A phenylalanine on a strand, surrounded by threonines, asparagines and charged side chains, was the landmark of this site on the cyanovirin-N domain-containing protein of *Monilinia vaccinii-corymbosi*. All structures and effects described here came from a prediction model, and real binding may differ.

The target sequence: MAKLSFSVLIISLLASVANAQQPTQGAVLGFLDNSICNIPTAFLNNDPGSVDYGKLTVECPPNSGVLRTIWLDKCISVSANGHLQWDAKNPGFLRKCSGCRLVRNRVVECSCSKGFTSIALSDGILFDKDSGNLLCPGGLLTSRS

The starting 67-residue minibinder: MKEFEGMSEDEFRENMMYHVSKAGQDPKEAEKLKKRVSKEILRRFLRFLEKNDNQKDAIEVVKKLLE

Backbone model:
Amino acid sequence: MAKLSFSVLIISLLASVANAQQPTQGAVLGFLDNSICNIPTAFLNNDPGSVDYGKLTVECPPNSGVLRTIWLDKCISVSANGHLQWDAKNPGFLRKCSGCRLVRNRVVECSCSKGFTSIALSDGILFDKDSGNLLCPGGLLTSRS
Amino acid sequence: MKEFEGMSEDEFRENMMYHVSKAGQDPKEAEKLKKRVSKEILRRFLRFLEKNDNQKDAIEVVKKLLE
Repeated sequence: MAKLSFSVLIISLLASVANAQQPTQGAVLGFLDNSICNIPTAFLNNDPGSVDYGKLTVECPPNSGVLRTIWLDKCISVSANGHLQWDAKNPGFLRKCSGCRLVRNRVVECSCSKGFTSIALSDGILFDKDSGNLLCPGGLLTSRS
Repeated sequence: MKEFEGMSEDEFRENMMYHVSKAGQDPKEAEKLKKRVSKEILRRFLRFLEKNDNQKDAIEVVKKLLE
């Protein structure tokens, strides 16, 4: 009785939560939701002379007082067509681009080999609450619809 | 001013962006920041922000703190 009812409810809740979190909130939604990270605190070091060039910081979770870090040059490449793209295999865009900046705390814009291009950070970066790490798996949080 | 003199420029900008953003979200944080930093430090950060045309929300917060 309790065993059967407990198992059915747990499985349904886990399946529903897993499905909702997997496709709509977890890896798919990215980190730039105000419930996940404090978006206004996002800051990109865009100084080519800095050892921290391409470093993105943001408070995660909100009101934690803890700034999390990810290096975008390990996450993004420039395609053959000159577009910024998520890439975990052969990343590296900063040597190919100039004038990179963070716009509205959500988008990185640069001038690259074929001109102006941009990339939305929530499409490729997630915050793993268990490890406390920002991660870029290689382009695919998205089924961004 | 003196709280930030031991920081690199990168550390200064990163920390100021954090505190200014918090001040824009919460009036209590704005009062804390006004007590913590001089107007000269706020003007220094404002000059940095104004070179980055996409920082309009942070600019507005700093200008209010300078009033």

The binder laid its first helix across the site. Its Arg13, Glu14 and Met17, joined by Phe48 from the third helix, gathered around that phenylalanine, target Phe43. Binder Asp10 hydrogen-bonded to target Asn45 and Ser50, while Tyr18, Ser21, Lys22 and Gln25 reached the region around target Pro40 and Glu59. Each candidate was made from the working design, the best so far, and compared with it. All swaps were in the binder.

Met17→Tyr ranked far lower than the starting design. The flexible methionine had rested against target Phe43. A rigid ring might have been harder to accommodate, but the candidate had no reliable pose in which to check.

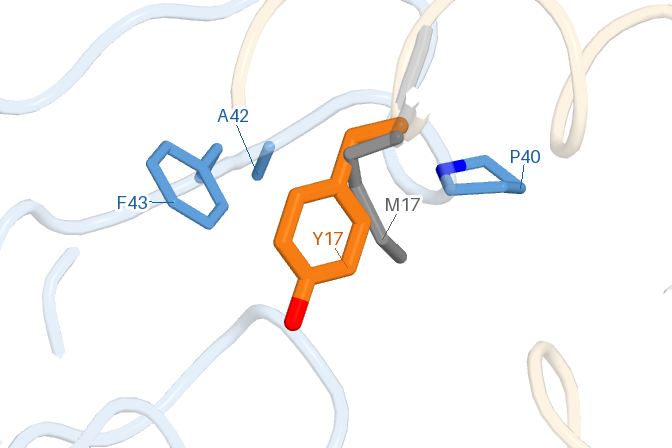
Met17→Tyr overlaid on the earlier pose near target Pro40, Ala42 and Phe43, with the old side chain gray, the new one orange and target residues blue. The close-ups each come from a single predicted structure, whose polar contacts are dashed; the text counts only contacts that most of the models share.

Glu14→Asp/Tyr18→Phe was expected to reduce affinity sharply. Glu14 had lain against target Phe43 and Thr57 and formed a salt bridge with target Lys55. Tyr18 had covered target Thr41, Glu59 and Leu67, hydrogen-bonding to the glutamate. Shortening the acid or removing the hydroxyl could each have cost a polar link, though the uncertain pose left this unresolved.

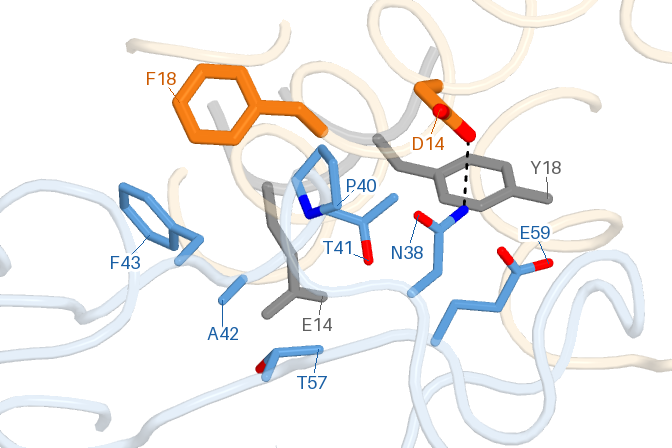
Glu14→Asp/Tyr18→Phe near target Thr41, Phe43, Thr57 and Glu59.

Arg13→Trp/Lys22→Ile also ranked far lower. Lys22 had paired its charge with target Glu59 and hydrogen-bonded to target Asn63, neither of which an isoleucine side chain can do. Tryptophan meanwhile added bulk where Arg13 had met target Phe43. No convincing complex emerged, and either swap could have been responsible.

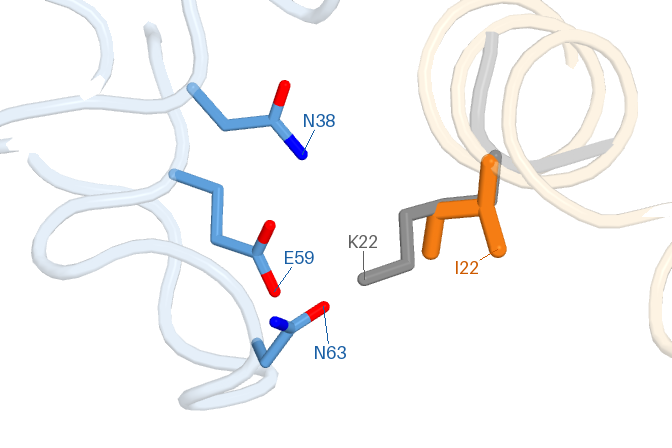
Lys22→Ile overlaid on the earlier pose near target Asn38, Glu59 and Asn63.

With Asn52→Glu, predicted affinity fell steeply. Binder Asn52, in the third helix, had only grazed target Asn46, so lost contacts hardly explained why the pose became unreliable. Repulsion from nearby target Asp47 was one possibility.

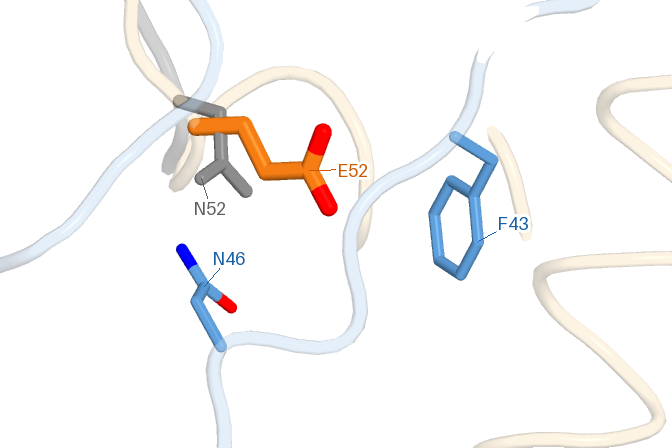
Asn52→Glu overlaid on the earlier pose near target Phe43 and Asn46.

Met17→Tyr/Lys56→Glu ranked higher and became the working design. Tyr17 kept methionine's contact with target Phe43, added packing on Thr41, and hydrogen-bonded to Asn105 and the backbone of Pro40, although binder Arg13 eased away from Phe43. Tyrosine seemed suited to a spot offering both a ring and polar partners. Yet it had fared badly alone, so its success depended on the swap at position 56, in the fourth helix. Neither lysine nor glutamate there touched the target consistently, leaving that dependence unexplained.

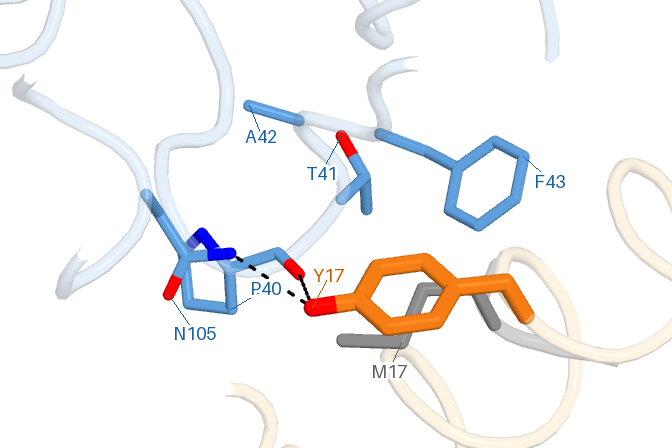
Met17→Tyr among target Pro40, Thr41, Phe43 and Asn105.

Asp10→Asn/Gln25→Arg ranked far below this new working design and gave no dependable pose. Asp10 sat close to the like charges of target Asp47 and Asp52, so neutralizing it looked reasonable, but that may have weakened its hydrogen bonds to Asn45 and Ser50. Arginine could equally have disrupted the bond from Gln25 to target Asn38.

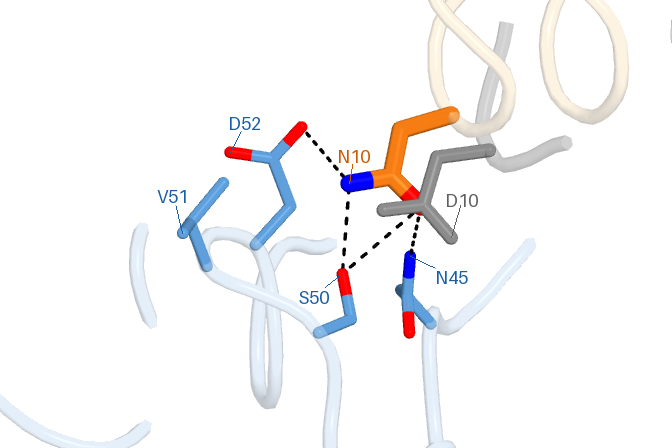
Asp10→Asn beside target Asn45, Ser50 and Asp52.

For Arg13→Trp/Gln25→His, the expectation was much reduced affinity. Arg13 had by now only brushed target Phe43 and Asp47, while Gln25 still bonded to target Asn38. Both flexible chains became rings, perhaps too stiff for these spots, and the binder could not be placed with confidence.

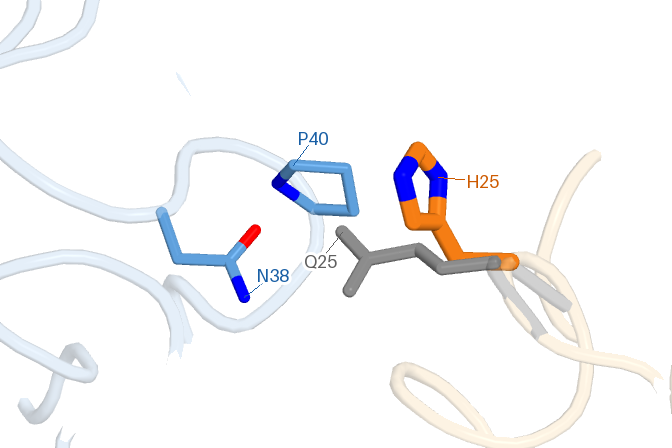
Gln25→His overlaid on the earlier pose near target Asn38 and Pro40.

Asn15→Gln was expected to enhance affinity and was carried forward. Asparagine at this first-helix position had made no lasting contact, whereas the longer glutamine just reached target Leu67. Binder Arg13 also gained a salt bridge with target Asp47. So light a touch explained little, and a small shift of the helix, or glutamine's greater helical preference, may have mattered more.

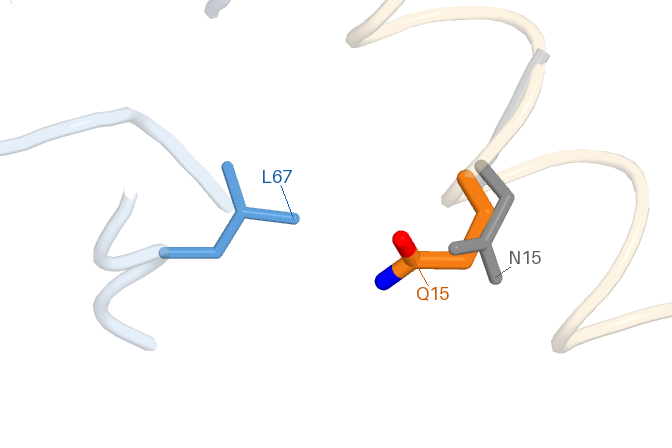
Asn15→Gln next to target Leu67.

Gln25→Phe ranked far lower. The glutamine had leaned on target Pro40 as well as hydrogen-bonding to Asn38. Phenylalanine can stack on proline but has no amide to offer an asparagine. The pose became uncertain, and this single swap suggested that greasy bulk was a poor substitute.

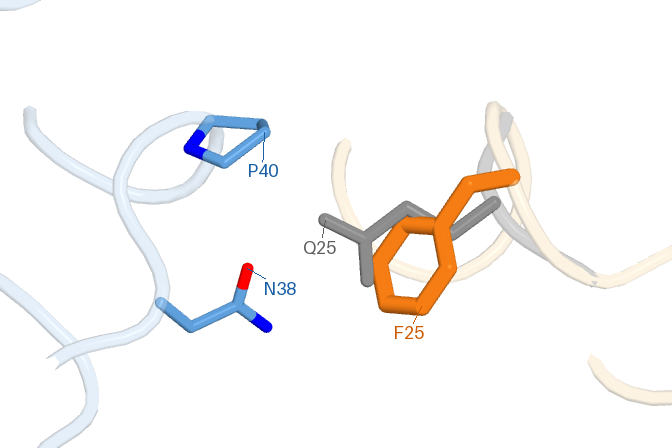
Gln25→Phe overlaid on the earlier pose near target Asn38 and Pro40.

A large drop in predicted affinity followed Arg13→Gln/Gln25→Leu. Glutamine could not keep Arg13's salt bridge with target Asp47, and leucine could not keep Gln25's hydrogen bond to target Asn38. With both capacities removed and no trustworthy pose, their separate costs were unknown.

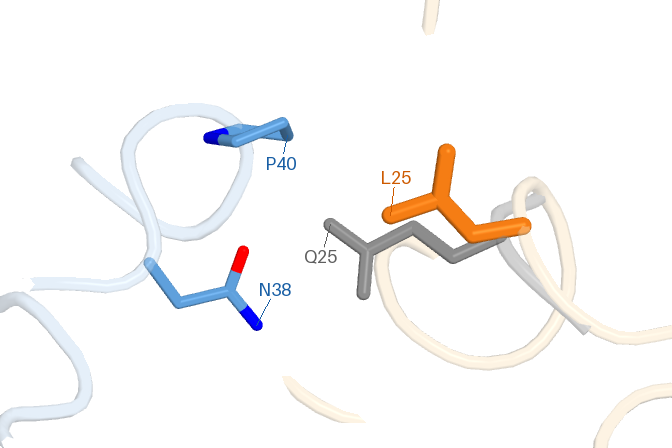
Gln25→Leu overlaid on the earlier pose near target Asn38 and Pro40.

Arg13→Val ranked far lower too. Valine packed against target Phe43, but the salt bridge to Asp47 vanished, as did binder Tyr17's bond to the target Pro40 backbone. Hydrophobic contact alone apparently could not replace a long, charged side chain.

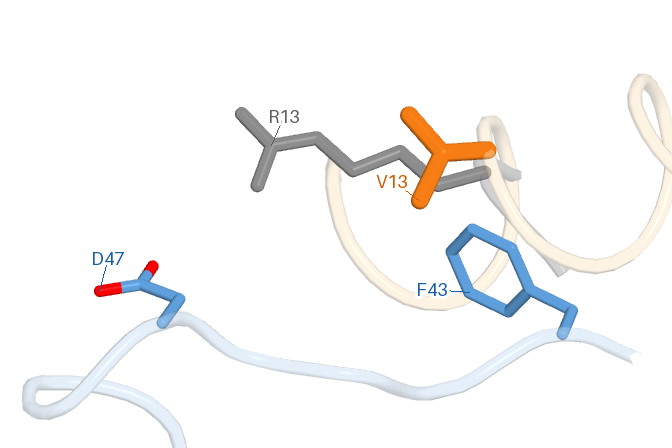
Arg13→Val near target Phe43 and Asp47.

Asp53→Gly/Gln55→Tyr ranked higher, and both swaps entered the working design. They lay in the loop after the third helix. Binder Gln55 had made no stable contact, but Tyr55 settled against target Phe43, while Gly53 gave up the aspartate's faint touch on target Arg101. Binder Lys22 also packed more closely on target Glu59. The extra ring plausibly buried more of Phe43 and glycine may have let the loop adjust, though neither swap was tested alone.

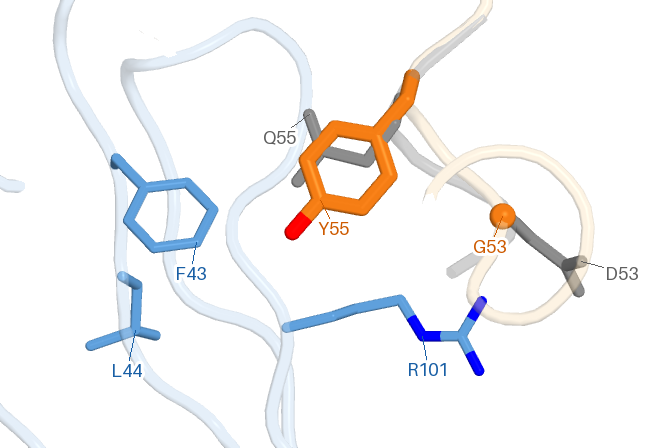
Asp53→Gly/Gln55→Tyr near target Phe43, Leu44 and Arg101.

Lys22→Gln/Tyr55→Lys was expected to reduce affinity greatly. It removed both the charge that had paired with target Glu59 and the newly added ring on target Phe43. Either loss might have accounted for the lack of a credible pose.

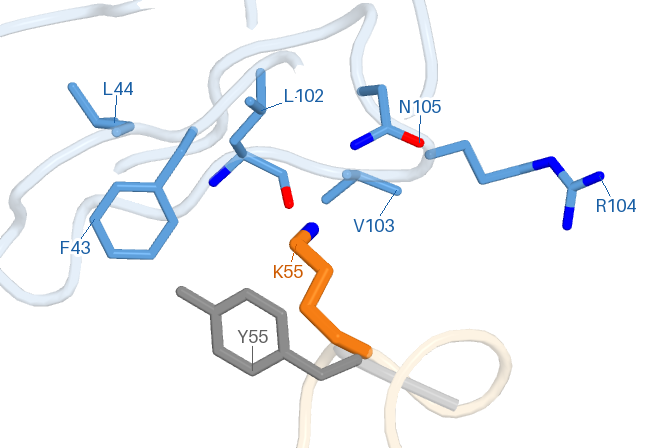
Tyr55→Lys overlaid on the earlier pose near target Phe43, Leu102 and Asn105.

Glu14→Lys ranked far lower. The glutamate had lain over target Phe43 and Thr57, forming a salt bridge with target Lys55. Reversing the charge presumably turned that attraction into repulsion, although the resulting complex was too uncertain to show it.

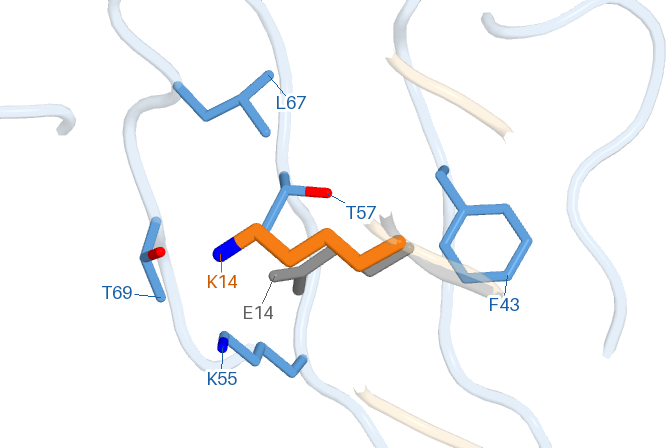
Glu14→Lys overlaid on the earlier pose near target Phe43, Lys55 and Thr57.

Glu14→Thr/Lys22→Leu ranked lower, though less drastically. Thr14 kept contact with target Thr57 but lost Phe43 and Lys55, and Leu22 merely skimmed target Asn38, Thr41 and Glu59. Binder Asp10 moved against target Asp52, and Tyr17 lost its backbone hydrogen bond. The pose survived without either salt bridge, suggesting that the pair helped but was not indispensable.

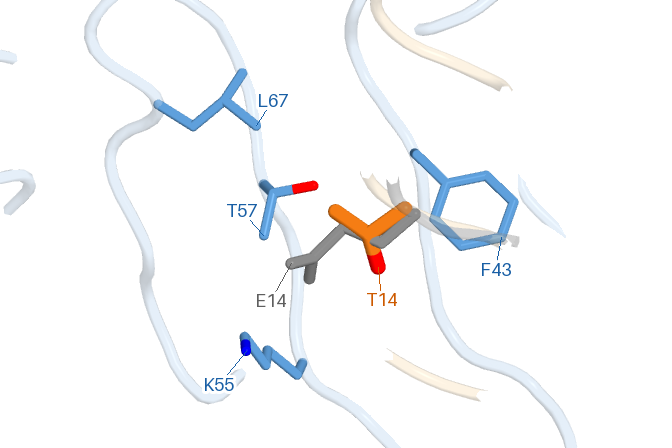
Glu14→Thr near target Phe43, Lys55 and Thr57.

Tyr17→Gln/Asn54→Pro was expected to reduce affinity substantially. Gln17 still bonded to the target Pro40 backbone and touched Phe43, but no longer engaged Thr41 or Asn105. In the binder's loop, Pro54 packed on target Arg101 and Val103, which asparagine had only brushed. Binder Ser21 gained packing on Pro40, while Lys22 lost its packing on Glu59 and Tyr55 left Phe43. The missing ring, a stiffened loop, or both may have outweighed the gains.

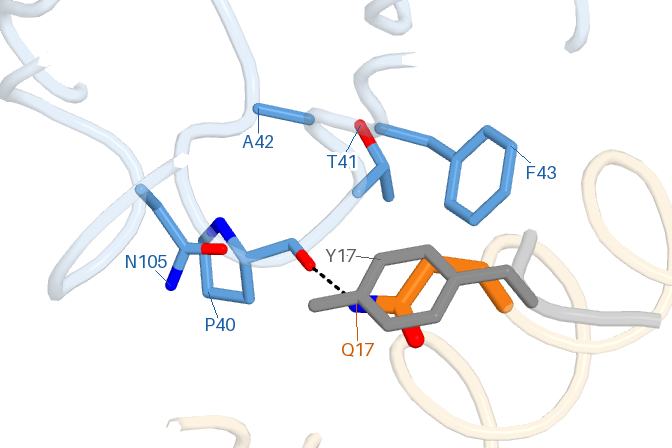
Tyr17→Gln among target Pro40, Thr41, Phe43 and Asn105.

Arg13→Tyr/Tyr55→Arg fell far down the ranking. Both original residues had packed on target Phe43 in the working design. Tyr13 found no consistent partner, and Arg55 instead hydrogen-bonded to target Asn105 and the backbone of Ala42. Binder Lys22 also lost packing on target Glu59. The new bonds apparently did not repay the lost coverage.

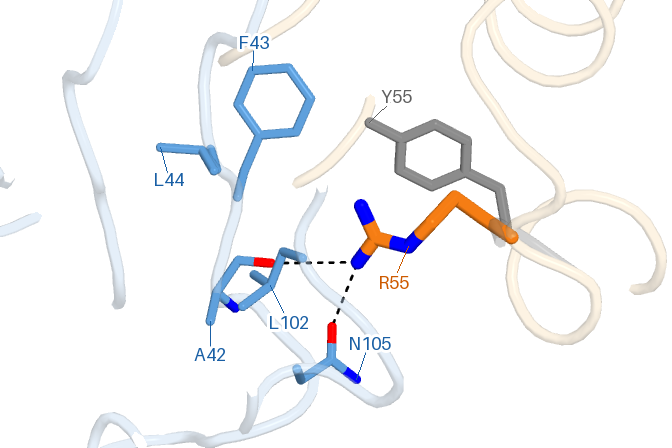
Tyr55→Arg near target Ala42, Phe43 and Asn105.

Tyr17→Trp brought a large expected reduction in affinity. Tyrosine's contacts with target Pro40, Thr41, Phe43 and Asn105 all disappeared as the binder took a different pose, with Trp17 only glancing off target Leu29 and Asp123. The larger ring, lacking the hydroxyl, probably did not fit the original niche.

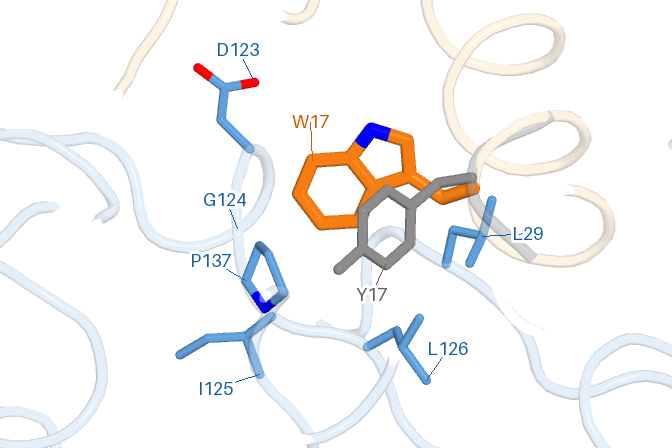
Tyr17→Trp near target Leu29 and Asp123, with the old binder overlaid on the new pose.

The best design overall carried Asn15→Gln/Met17→Tyr/Asp53→Gly/Gln55→Tyr/Lys56→Glu. It ranked far higher than the start, with a confidently predicted interface.

Its sequence: MKEFEGMSEDEFREQMYYHVSKAGQDPKEAEKLKKRVSKEILRRFLRFLEKNGNYEDAIEVVKKLLE

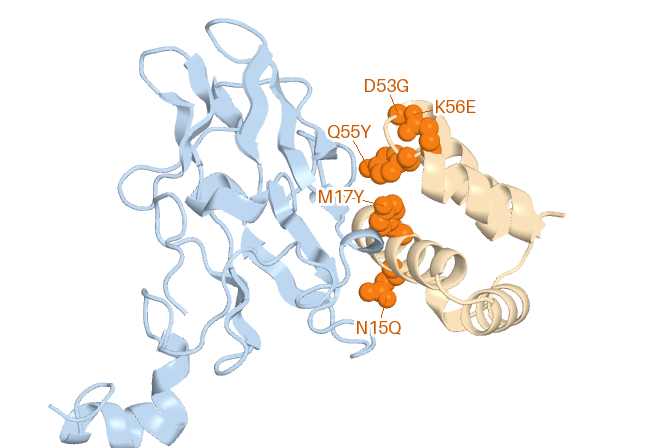
The whole final complex, with the target pale blue, the binder pale orange and side chains that differ from the start as orange spheres.

The predictions favored a binder that enclosed target Phe43, using the long chains of Arg13 and Glu14 and the rings of Tyr17, Phe48 and Tyr55. Tyrosine at binder position 17 both packed and hydrogen-bonded, but was favored only alongside Glu56. Gln15 helped at the edge, and Gly53 accompanied Tyr55 in the loop.

Around that core, the predictions favored matched polar partners: an acid at binder position 14 for target Lys55, Tyr18 and a positive charge at 22 for target Glu59, and an amide at 25 for target Asn38. Binder Asp10 and Ser21, bonding to target Asn45 and Ser50 and to the Pro40 backbone respectively, persisted throughout the working designs, though neither was tested alone. The clearest things to avoid were valine at binder position 13, lysine at 14, tryptophan at 17, phenylalanine at 25 and glutamate at 52, along with combinations that uncovered target Phe43 or traded its polar surroundings for hydrophobic contact.